The target is phosphoglycerate mutase from Sulfobacillus.

Target sequence: MTALRGKRLWVMRHGRPDLPDNPFFMTRETFNRFLEAYDAAGLSDREKDRLRRLYEGYPRPDLVVTSDLPRARETAELFARSAPIIEDPVFREIPVRLPDVPTWFLSRLWPGEIWWGYLRFAWFYDIPPEGQKKSLERAQTAIGKLEQYQSDVPNLAVVSHSGFLLVLIDQLQRAGRIRGRRLPHIGFGLPTDYIWQ

Starting nanobody (both chains are numbered sequentially): QVQLVESGGRLVQTGGSLRLSCAASGDLSNILQLGWFRQAPGKEREFVAAIRLSRDSGYYADSVAGRFTISRDNAKNTVALQMNSLKPEDTAIYYCAALAASIGYGFRSYWGQGTQVTVSS

Structure prediction before any mutation:
């Protein structure tokens, strides 16, 4: 839409979640607890201090839209400084589910390449809870919402999650709607800017 | 990518002390924890200690609790393992490890080459 042309969109992954129960080894049971802890966790005071210092080097946004998960909301609070914040679950991370394999197998193949391979496999083949098709649909809904929010302000920021941001930005770029870095930064709290076209 | 380089492994006597060091380099933006594992001959690699970057707090395997202390120097991107009251059972190759967040809820580990610790009777 030409009304958005030239406006700036900042996107960022949430800051480091405060995860006391994130062991190097994972079983099926510890993975379920990890997911619960991940989604319940906010940011430590140390991480908030790091992000405050990081964000001093970035322009203030006019509006921030964020996933409603605590890690994202708390990141948005730090980036927004005085800007208003809108929480929207459409910007949540892509949920995952453990494969149907023996728990000893998961413990022995700890962690990294095999686990990451399964997550890519599950997403690509539309394995519940949210595969590629549902992620693309949710990204289209999110794009429609972003266009509405961006129309009201010259500088918009989105705080979301690495998995969903990659889908969202890929869809916007494939549609020719934004110009900028091919892949957004996926480091914790690290902003990437795009320009609407 | 993350690169980890261990140093400090050597021969020590039972009851002695030793300090291991690990230098981390590369893209550290996604690291959640840094830590140590060890592997004795014929045994599986086992957890020793790790430090959470979000809280700068350490946690330990039961077998080393009270004897080992993990610490890090944020300015130098190093993690250290102070090992006191060493026992022959502590003899192993000690590996520095990093746990990194990946895309989504995924994660991966990075490992150093290891440093040999030998505790003599």
């Amino acid at each position: 839409m030409t009304a958005l042309r030239g406006k700036r969109l900042w996107v960022m992954r949430h800051g480091r979640p405060d995860l006391p129960d994130n062991p190097f080894f994972m079983t099926r049971e510890t993975f379920n607890r990890f997911l619960e802890a991940y989604d319940a966790a906010g940011l430590s005071d140390r991480e908030k201090d790091r992000l405050r210092r990081l964000y001093e080097g970035y322009p203030r946004p006019d509006l921030v839209v964020t996933s409603d998960l605590p890690r994202a909301r708390e990141t948005a609070e730090l980036f927004a400084r005085s800007a208003p914040i809108i929480e929207d679950p459409v910007f949540r991370e892509i949920p995952v589910r453990l494969p149907d394999v023996p728990t000893w197998f998961l413990s022995r193949l700890w962690p990294g390449e095999i686990w990451w391979g399964y997550l890519r496999f599950a997403w690509f083949y539309d394995i519940p809870p949210e595969g590629q098709k549902k992620s693309l649909e949710r990204a289209q809904t999110a794009i429609g919402k972003l266009e509405q929010y961006q129309s009201d302000v010259p500088n918009l920021a989105v705080v979301s999650h690495s998995g969903f941001l990659l889908v969202l930005i890929d869809q916007l770029q494939r549609a020719g709607r934004i110009r900028g870095r091919r892949l957004p930064h996926i480091g914790f709290g690290l902003p990437t800017d795009y320009i609407w076209q | 990518q993350v690169q980890l380089v261990e140093s400090g492994g050597r021969l020590v006597q039972t009851g002695g002390s030793l300090r291991l060091s690990c230098a981390a380099s590369g893209d550290l933006s996604n690291i959640l924890q840094l830590g140590w594992f060890r592997q004795a001959p014929g045994k599986e690699r086992e957890f020793v200690a790790a430090i959470r970057l979000s809280r700068d707090s350490g946690y330990y395997a039961d077998s080393v609790a009270g004897r080992f202390t993990i610490s890090r120097d944020n300015a130098k991107n190093t993690v250290a393992l102070q090992m006191n009251s060493l026992k022959p059972e502590d003899t192993a190759i000690y590996y520095c490890a990093a746990l990194a967040a990946s895309i989504g809820y995924g994660f991966r580990s990075y490992w150093g080459q290891g440093t040999q610790v030998t505790v003599s009777s």

Nothing here was measured in the laboratory: all structures and binding effects are computational predictions.

## Candidate 1

The starting binder is the first baseline. In its CDR3 loop, Leu99 rests on target Phe24, while Tyr105 lies against target Leu35, Tyr38, Glu93 and Val96 and hydrogen-bonds to Asp39. Does L99Q+Y105F strengthen binding?

Prediction: Yes, stronger binding results, and this becomes the baseline. Gln99 keeps target Phe24 and adds a hydrogen bond to Asn22. Phe105 settles among target Ile94, Val96, Trp116, Leu119, Arg120, Trp123 and Gly163. Losing the hydroxyl plausibly suits this largely nonpolar pocket, though either mutation could be responsible.

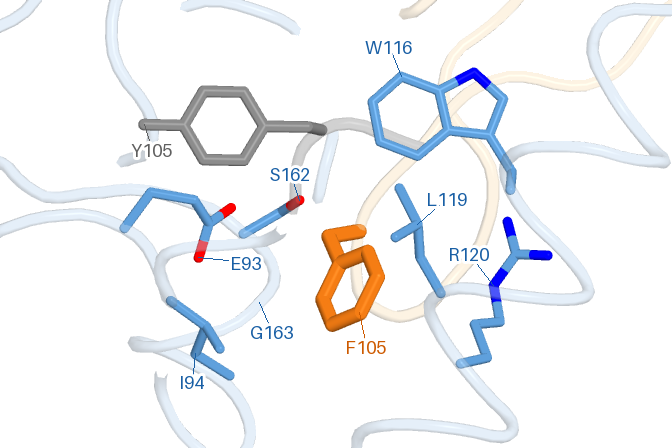
Y105F near target Ile94, Trp116 and Leu119, with the old binder laid onto the new pose (old side chain gray, new orange, target blue). Throughout, dashed lines are the polar contacts of just the one model drawn; the text follows the consensus of the predictions, so the two can differ.

## Candidate 2

Binder Ser54, in CDR2, hydrogen-bonds through its backbone to target Ser44, and Gln99 touches target Asn22 and Phe24. Were the binder to carry S54G+Q99P, how would it fare?

Prediction: Likely far worse than the baseline. Gly54 keeps the backbone bond, but Pro99 can no longer hydrogen-bond to target Asn22, and the pose shifts. Flexible glycine and rigid proline may each disturb a loop's shape.

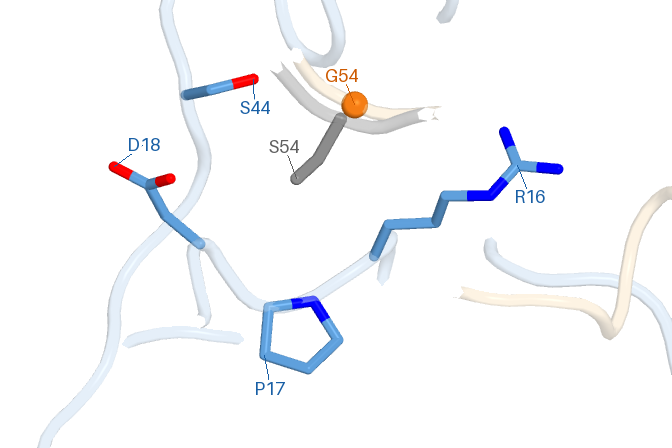
S54G near target Arg16, Asp18 and Ser44.

## Candidate 3

Binder Arg55 forms a salt bridge with target Asp18 and touches Pro20; binder Ala98 only grazes target Phe24. Assume R55Q+A98M is introduced. Is binding predicted to drop?

Prediction: No, it stays about level, and the baseline stands. Gln55 hydrogen-bonds to target Asp18, perhaps replacing enough of the salt bridge, while Met98 remains peripheral.

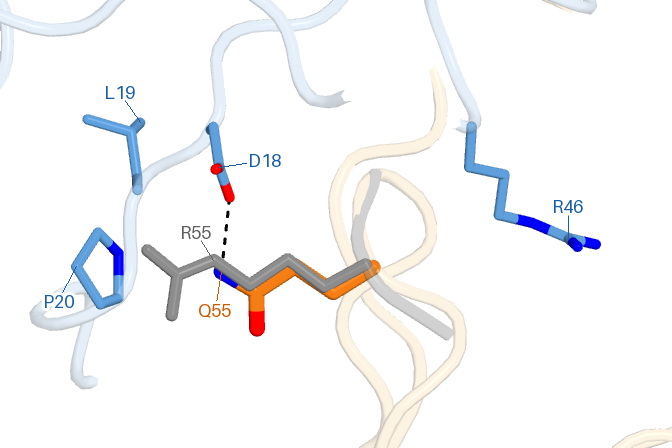
R55Q near target Asp18 and Pro20.

## Candidate 4

Binder Leu53 leans on target Arg16 and makes a backbone hydrogen bond to Arg46, which also forms a salt bridge with binder Asp56. What does L53Q+D56Q do to binding?

Prediction: Decline, and a large one. Gln53 keeps target Arg16 but loses the backbone bond, and Gln56 hardly reaches Arg46. Removing the negative charge may be especially costly because binder Arg72 also sits near that positive side chain.

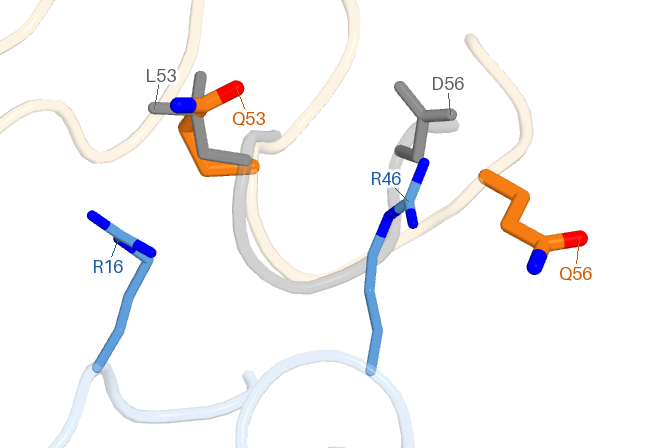
L53Q+D56Q near target Arg16 and Arg46.

## Candidate 5

Binder Ser54 bonds to target Ser44, and Phe105 occupies the pocket around target Val96 and Trp116. Does S54N+F105V bind more strongly than the baseline?

Prediction: No, binding weakens greatly. Asn54 bonds to target Asp18 instead, and Val105 leaves the pocket for target Leu35 and Tyr38. Valine is probably too small to fill the ring's place, though Asn54 may share the blame.

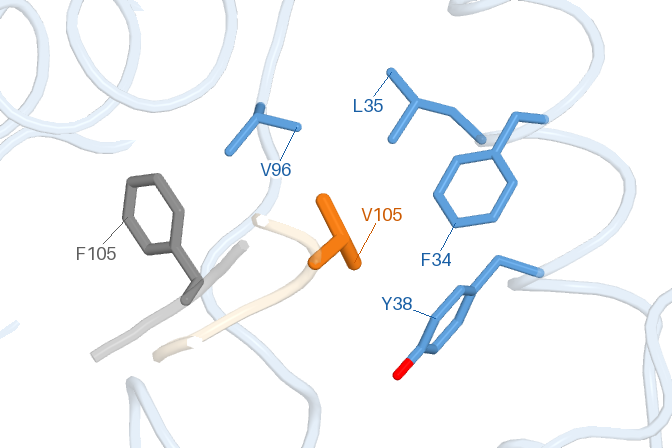
F105V near target Leu35, Tyr38 and Val96, with the old binder laid onto the new pose.

## Candidate 6

Binder Ala101 brushes target Arg13 and Ile186, while the backbone of Gly104 hydrogen-bonds to target Ser162 and Gly163. How would a binder with A101S+G104L fare?

Prediction: Likely better, so the baseline takes both mutations. Ser101 hydrogen-bonds to target Arg13. Leu104 preserves the backbone bonds and adds packing against target Arg120, Trp123 and Gly163. Each seems to use an opportunity that the smaller residue left open.

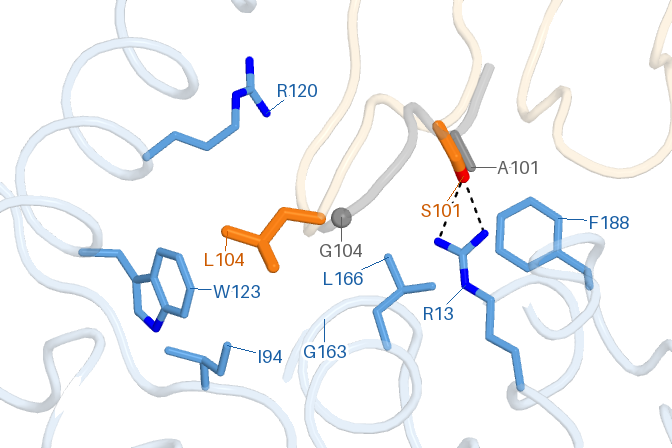
A101S+G104L near target Arg13, Arg120 and Trp123.

## Candidate 7

Binder Leu104 lies against target Arg120, Trp123 and Gly163, and Gly106 skims target Trp116 and Arg120. Suppose L104G+G106S is introduced. Is binding expected to fall?

Prediction: No, it holds roughly steady, leaving the baseline unchanged. Gly104 retains only the bond to target Ser162, and binder Phe105 loses some pocket contacts. Ser106 now meets target Trp116 and may compensate. Leucine at 104 therefore looks dispensable, at least alongside Ser106.

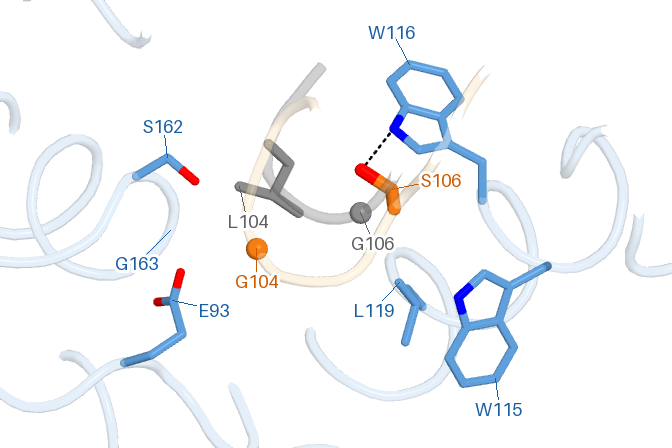
L104G+G106S near target Trp116, Ser162 and Gly163, with the old binder laid onto the new pose.

## Candidate 8

Binder Tyr59 hydrogen-bonds to the backbone of target Asn22, and Gly106 sits at the edge of target Trp116 and Arg120. What verdict describes the effect of Y59H+G106V on binding?

Prediction: Decline. His59 makes no lasting target contact, perhaps because it is shorter. Val106 presses on target Trp116 and Arg120, but binder Leu104 loses its bond to target Gly163 and Phe105 loses Leu119. The branched side chain may crowd its neighbours.

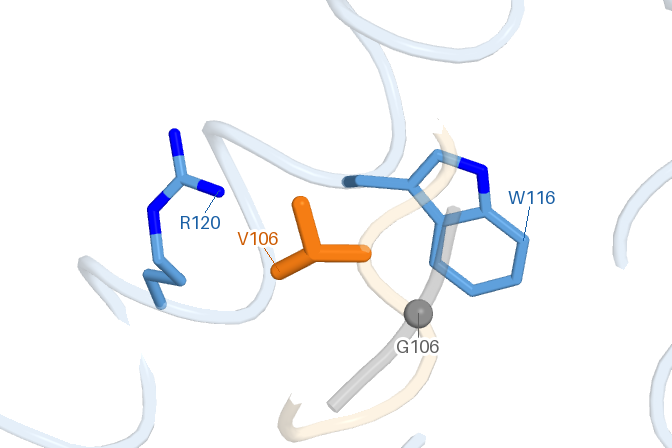
G106V near target Trp116 and Arg120.

## Candidate 9

Binder Leu32, in CDR1, nestles against target Pro17 and Phe188, whereas Ile103 scarcely meets target Arg120. Does L32G+I103L bring stronger binding?

Prediction: No, binding is much weaker. Gly32 barely reaches target Phe188, Leu103 makes only glancing contacts, and binder Leu104 loses its backbone bonds. Stripping away a hydrophobic contact is a likely cause, although Leu103 may also unsettle CDR3.

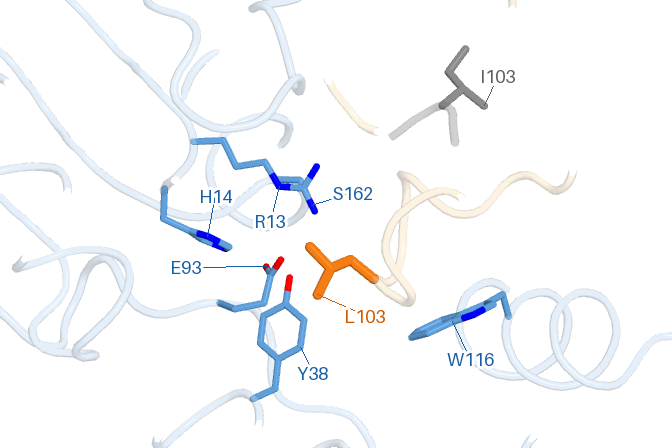
I103L near target Tyr38, Glu93, Trp116 and Ser162, with the old binder laid onto the new pose.

## Candidate 10

Binder Ser29 pairs backbone to backbone with target Phe188, and Phe105 fills the pocket beside target Ile94 and Trp123. With S29Y+F105W, how would the binder compare?

Prediction: Likely on par with the baseline, which stays. Tyr29 keeps the pairing and adds target Gly187 and Leu190. Trp105 remains in the pocket and hydrogen-bonds to target Glu93, but binder Leu104 loses its bonds to target Ser162 and Gly163. The larger ring appears to fit, with gains and losses cancelling.

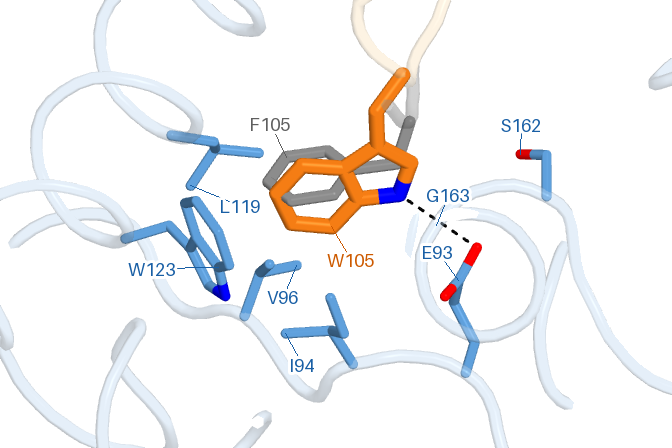
F105W near target Glu93, Ile94, Val96 and Trp123.

## Candidate 11

Binder Ser102 lightly touches target Arg120 and Ile186, while Phe107 sits against target Phe34, Tyr38 and Trp116. Assume S102A+F107Y is introduced. Is a drop in binding predicted?

Prediction: Yes, it drops. Ala102 stays marginal, and Tyr107 keeps target Trp116 but trades Phe34 and Tyr38 for Gly112 and Glu113. Binder Ser101 also loses its bond to target Arg13. The added hydroxyl may be a poor match for the aromatic cluster.

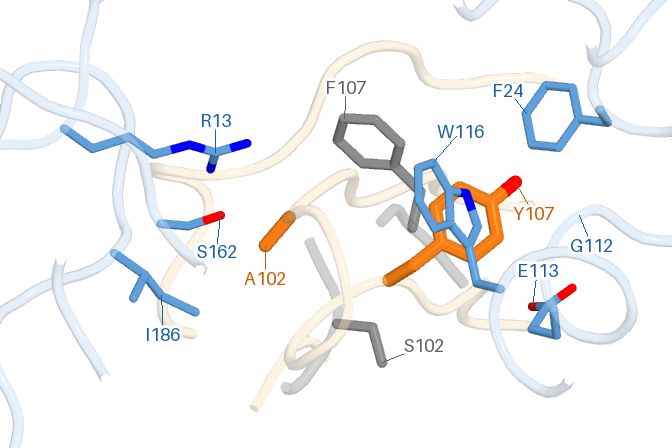
S102A+F107Y near target Arg13, Glu113 and Trp116.

## Candidate 12

Binder Gln99 bonds to target Asn22 and rests on Phe24, and Phe105 occupies its pocket by target Trp116. What follows for binding from Q99S+F105I?

Prediction: Decline, by a wide margin. Ser99 keeps only target Phe24, and Ile105 moves out to target Leu166 and Ile186. As with valine, a branched aliphatic side chain leaves the pocket, suggesting that hydrophobicity alone is not enough there.

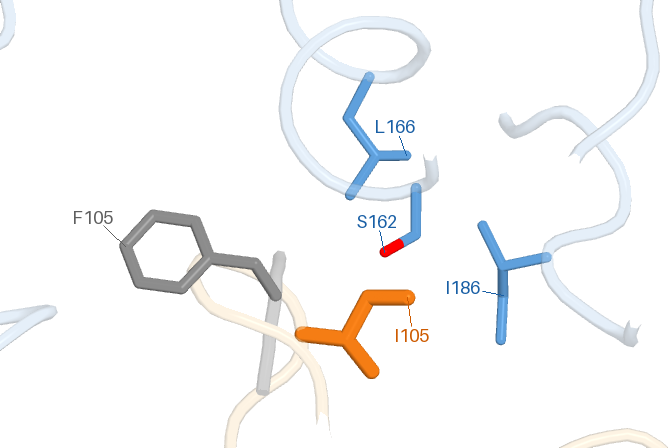
F105I near target Ser162, Leu166 and Ile186, with the old binder laid onto the new pose.

## Candidate 13

Binder Ile31 hydrogen-bonds through its backbone to target Arg16. Binder Arg52 lies on target Pro20 and bonds to its backbone. Does I31V+R52Y improve on the baseline?

Prediction: Yes, binding strengthens, and both mutations are kept. The hydrogen bonds at both positions survive, and Tyr52 now packs against target Leu19. Binder Leu32 also reaches Leu19, and Phe47 meets target Pro23, although Gln99 loses its bond to target Asn22. Tyrosine may suit this loop by offering both a nonpolar face and a hydroxyl, but Val31 could contribute too.

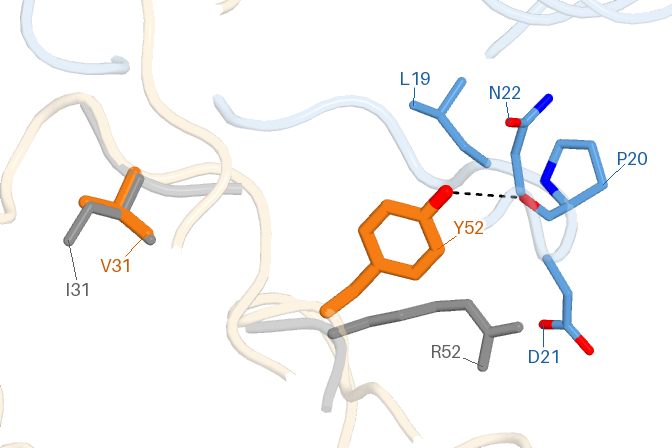
I31V+R52Y near target Leu19, Pro20, Asp21 and Asn22.

## Candidate 14

Binder Gln33 bonds to the backbone of target Asn22 and touches Phe24, while Leu53 leans on target Arg16. Were the binder to carry Q33W+L53S, how would it do?

Prediction: Likely far worse. No reliable pose emerges, so contacts cannot explain the result. Tryptophan might be too bulky, or serine too small and polar to replace leucine.

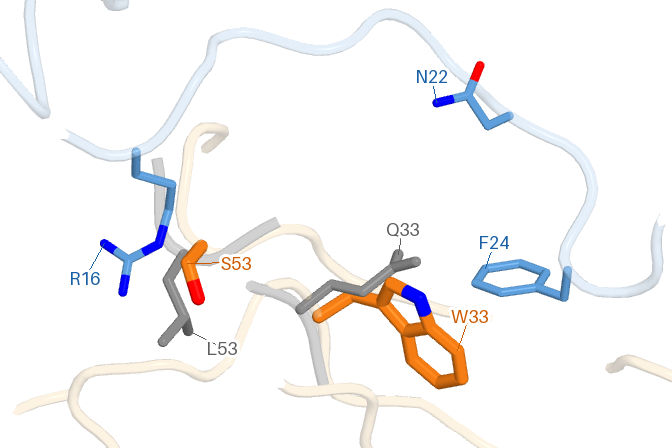
Q33W+L53S near target Arg16, Asn22 and Phe24.

## Candidate 15

Binder Ser54 has its backbone bond to target Ser44. Binder Leu104 packs on target Arg120 and Trp123 and bonds to Ser162 and Gly163. Suppose S54A+L104N is introduced. Is binding predicted to fall?

Prediction: Yes, steeply, so the baseline stands. Ala54 keeps its bond and touches target Arg16, but Asn104 retains only target Arg120. A polar amide may fit poorly where leucine or glycine is tolerated. However, every candidate that replaces Ser54 also fares badly, so the cause remains uncertain.

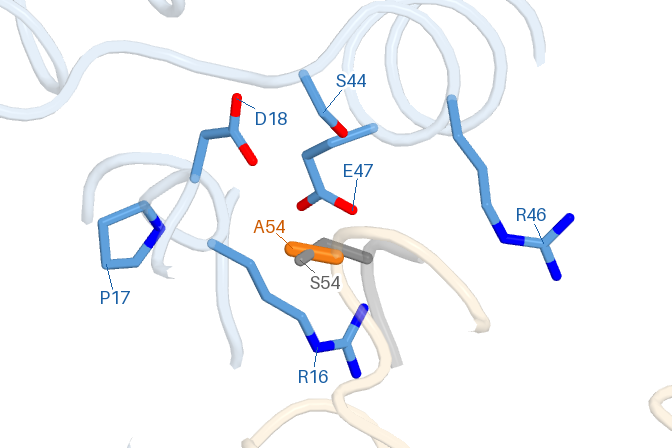
S54A near target Arg16, Ser44 and Arg46.

## The resulting design

The best design is candidate 13, carrying I31V+R52Y+L99Q+A101S+G104L+Y105F. It is predicted to bind far better than the start, with a confidently modelled interface.

Final sequence: QVQLVESGGRLVQTGGSLRLSCAASGDLSNVLQLGWFRQAPGKEREFVAAIYLSRDSGYYADSVAGRFTISRDNAKNTVALQMNSLKPEDTAIYYCAAQASSILFGFRSYWGQGTQVTVSS

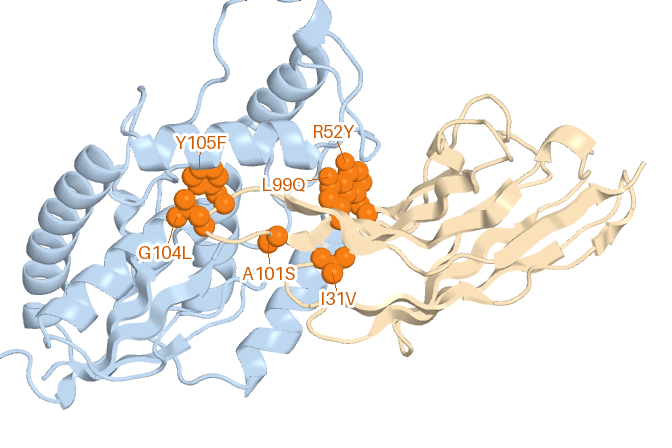
The whole final complex, with the target pale blue, the binder pale orange and side chains that differ from the start as orange spheres.

## What the target wants

Because mutations come in pairs, preferences at single positions are inferences. In CDR3, the predictions favor phenylalanine at binder position 105, or possibly tryptophan, in the target pocket around Ile94, Val96 and Trp123. They also favor Phe107 against target Phe34, Tyr38 and Trp116, Ser101 bonding to target Arg13, leucine or glycine at 104, and a small residue at 106.

Along the target loop from Arg16 to Phe25, they favor hydrophobic binder residues Leu32 and Leu53, the tyrosines at 52 and 59, and the glutamines at 33 and 99, with framework Phe37 and Phe47 adding packing. Binder Asp56 supplies a negative charge for target Arg46, and Ser54 is best left alone. Binder positions 29, 55 and 98 appear more forgiving.

The predictions argue against valine or isoleucine at binder position 105, tyrosine at 107, asparagine at 104, proline at 99, glycine at 32, tryptophan at 33, and loss of the charge at 56.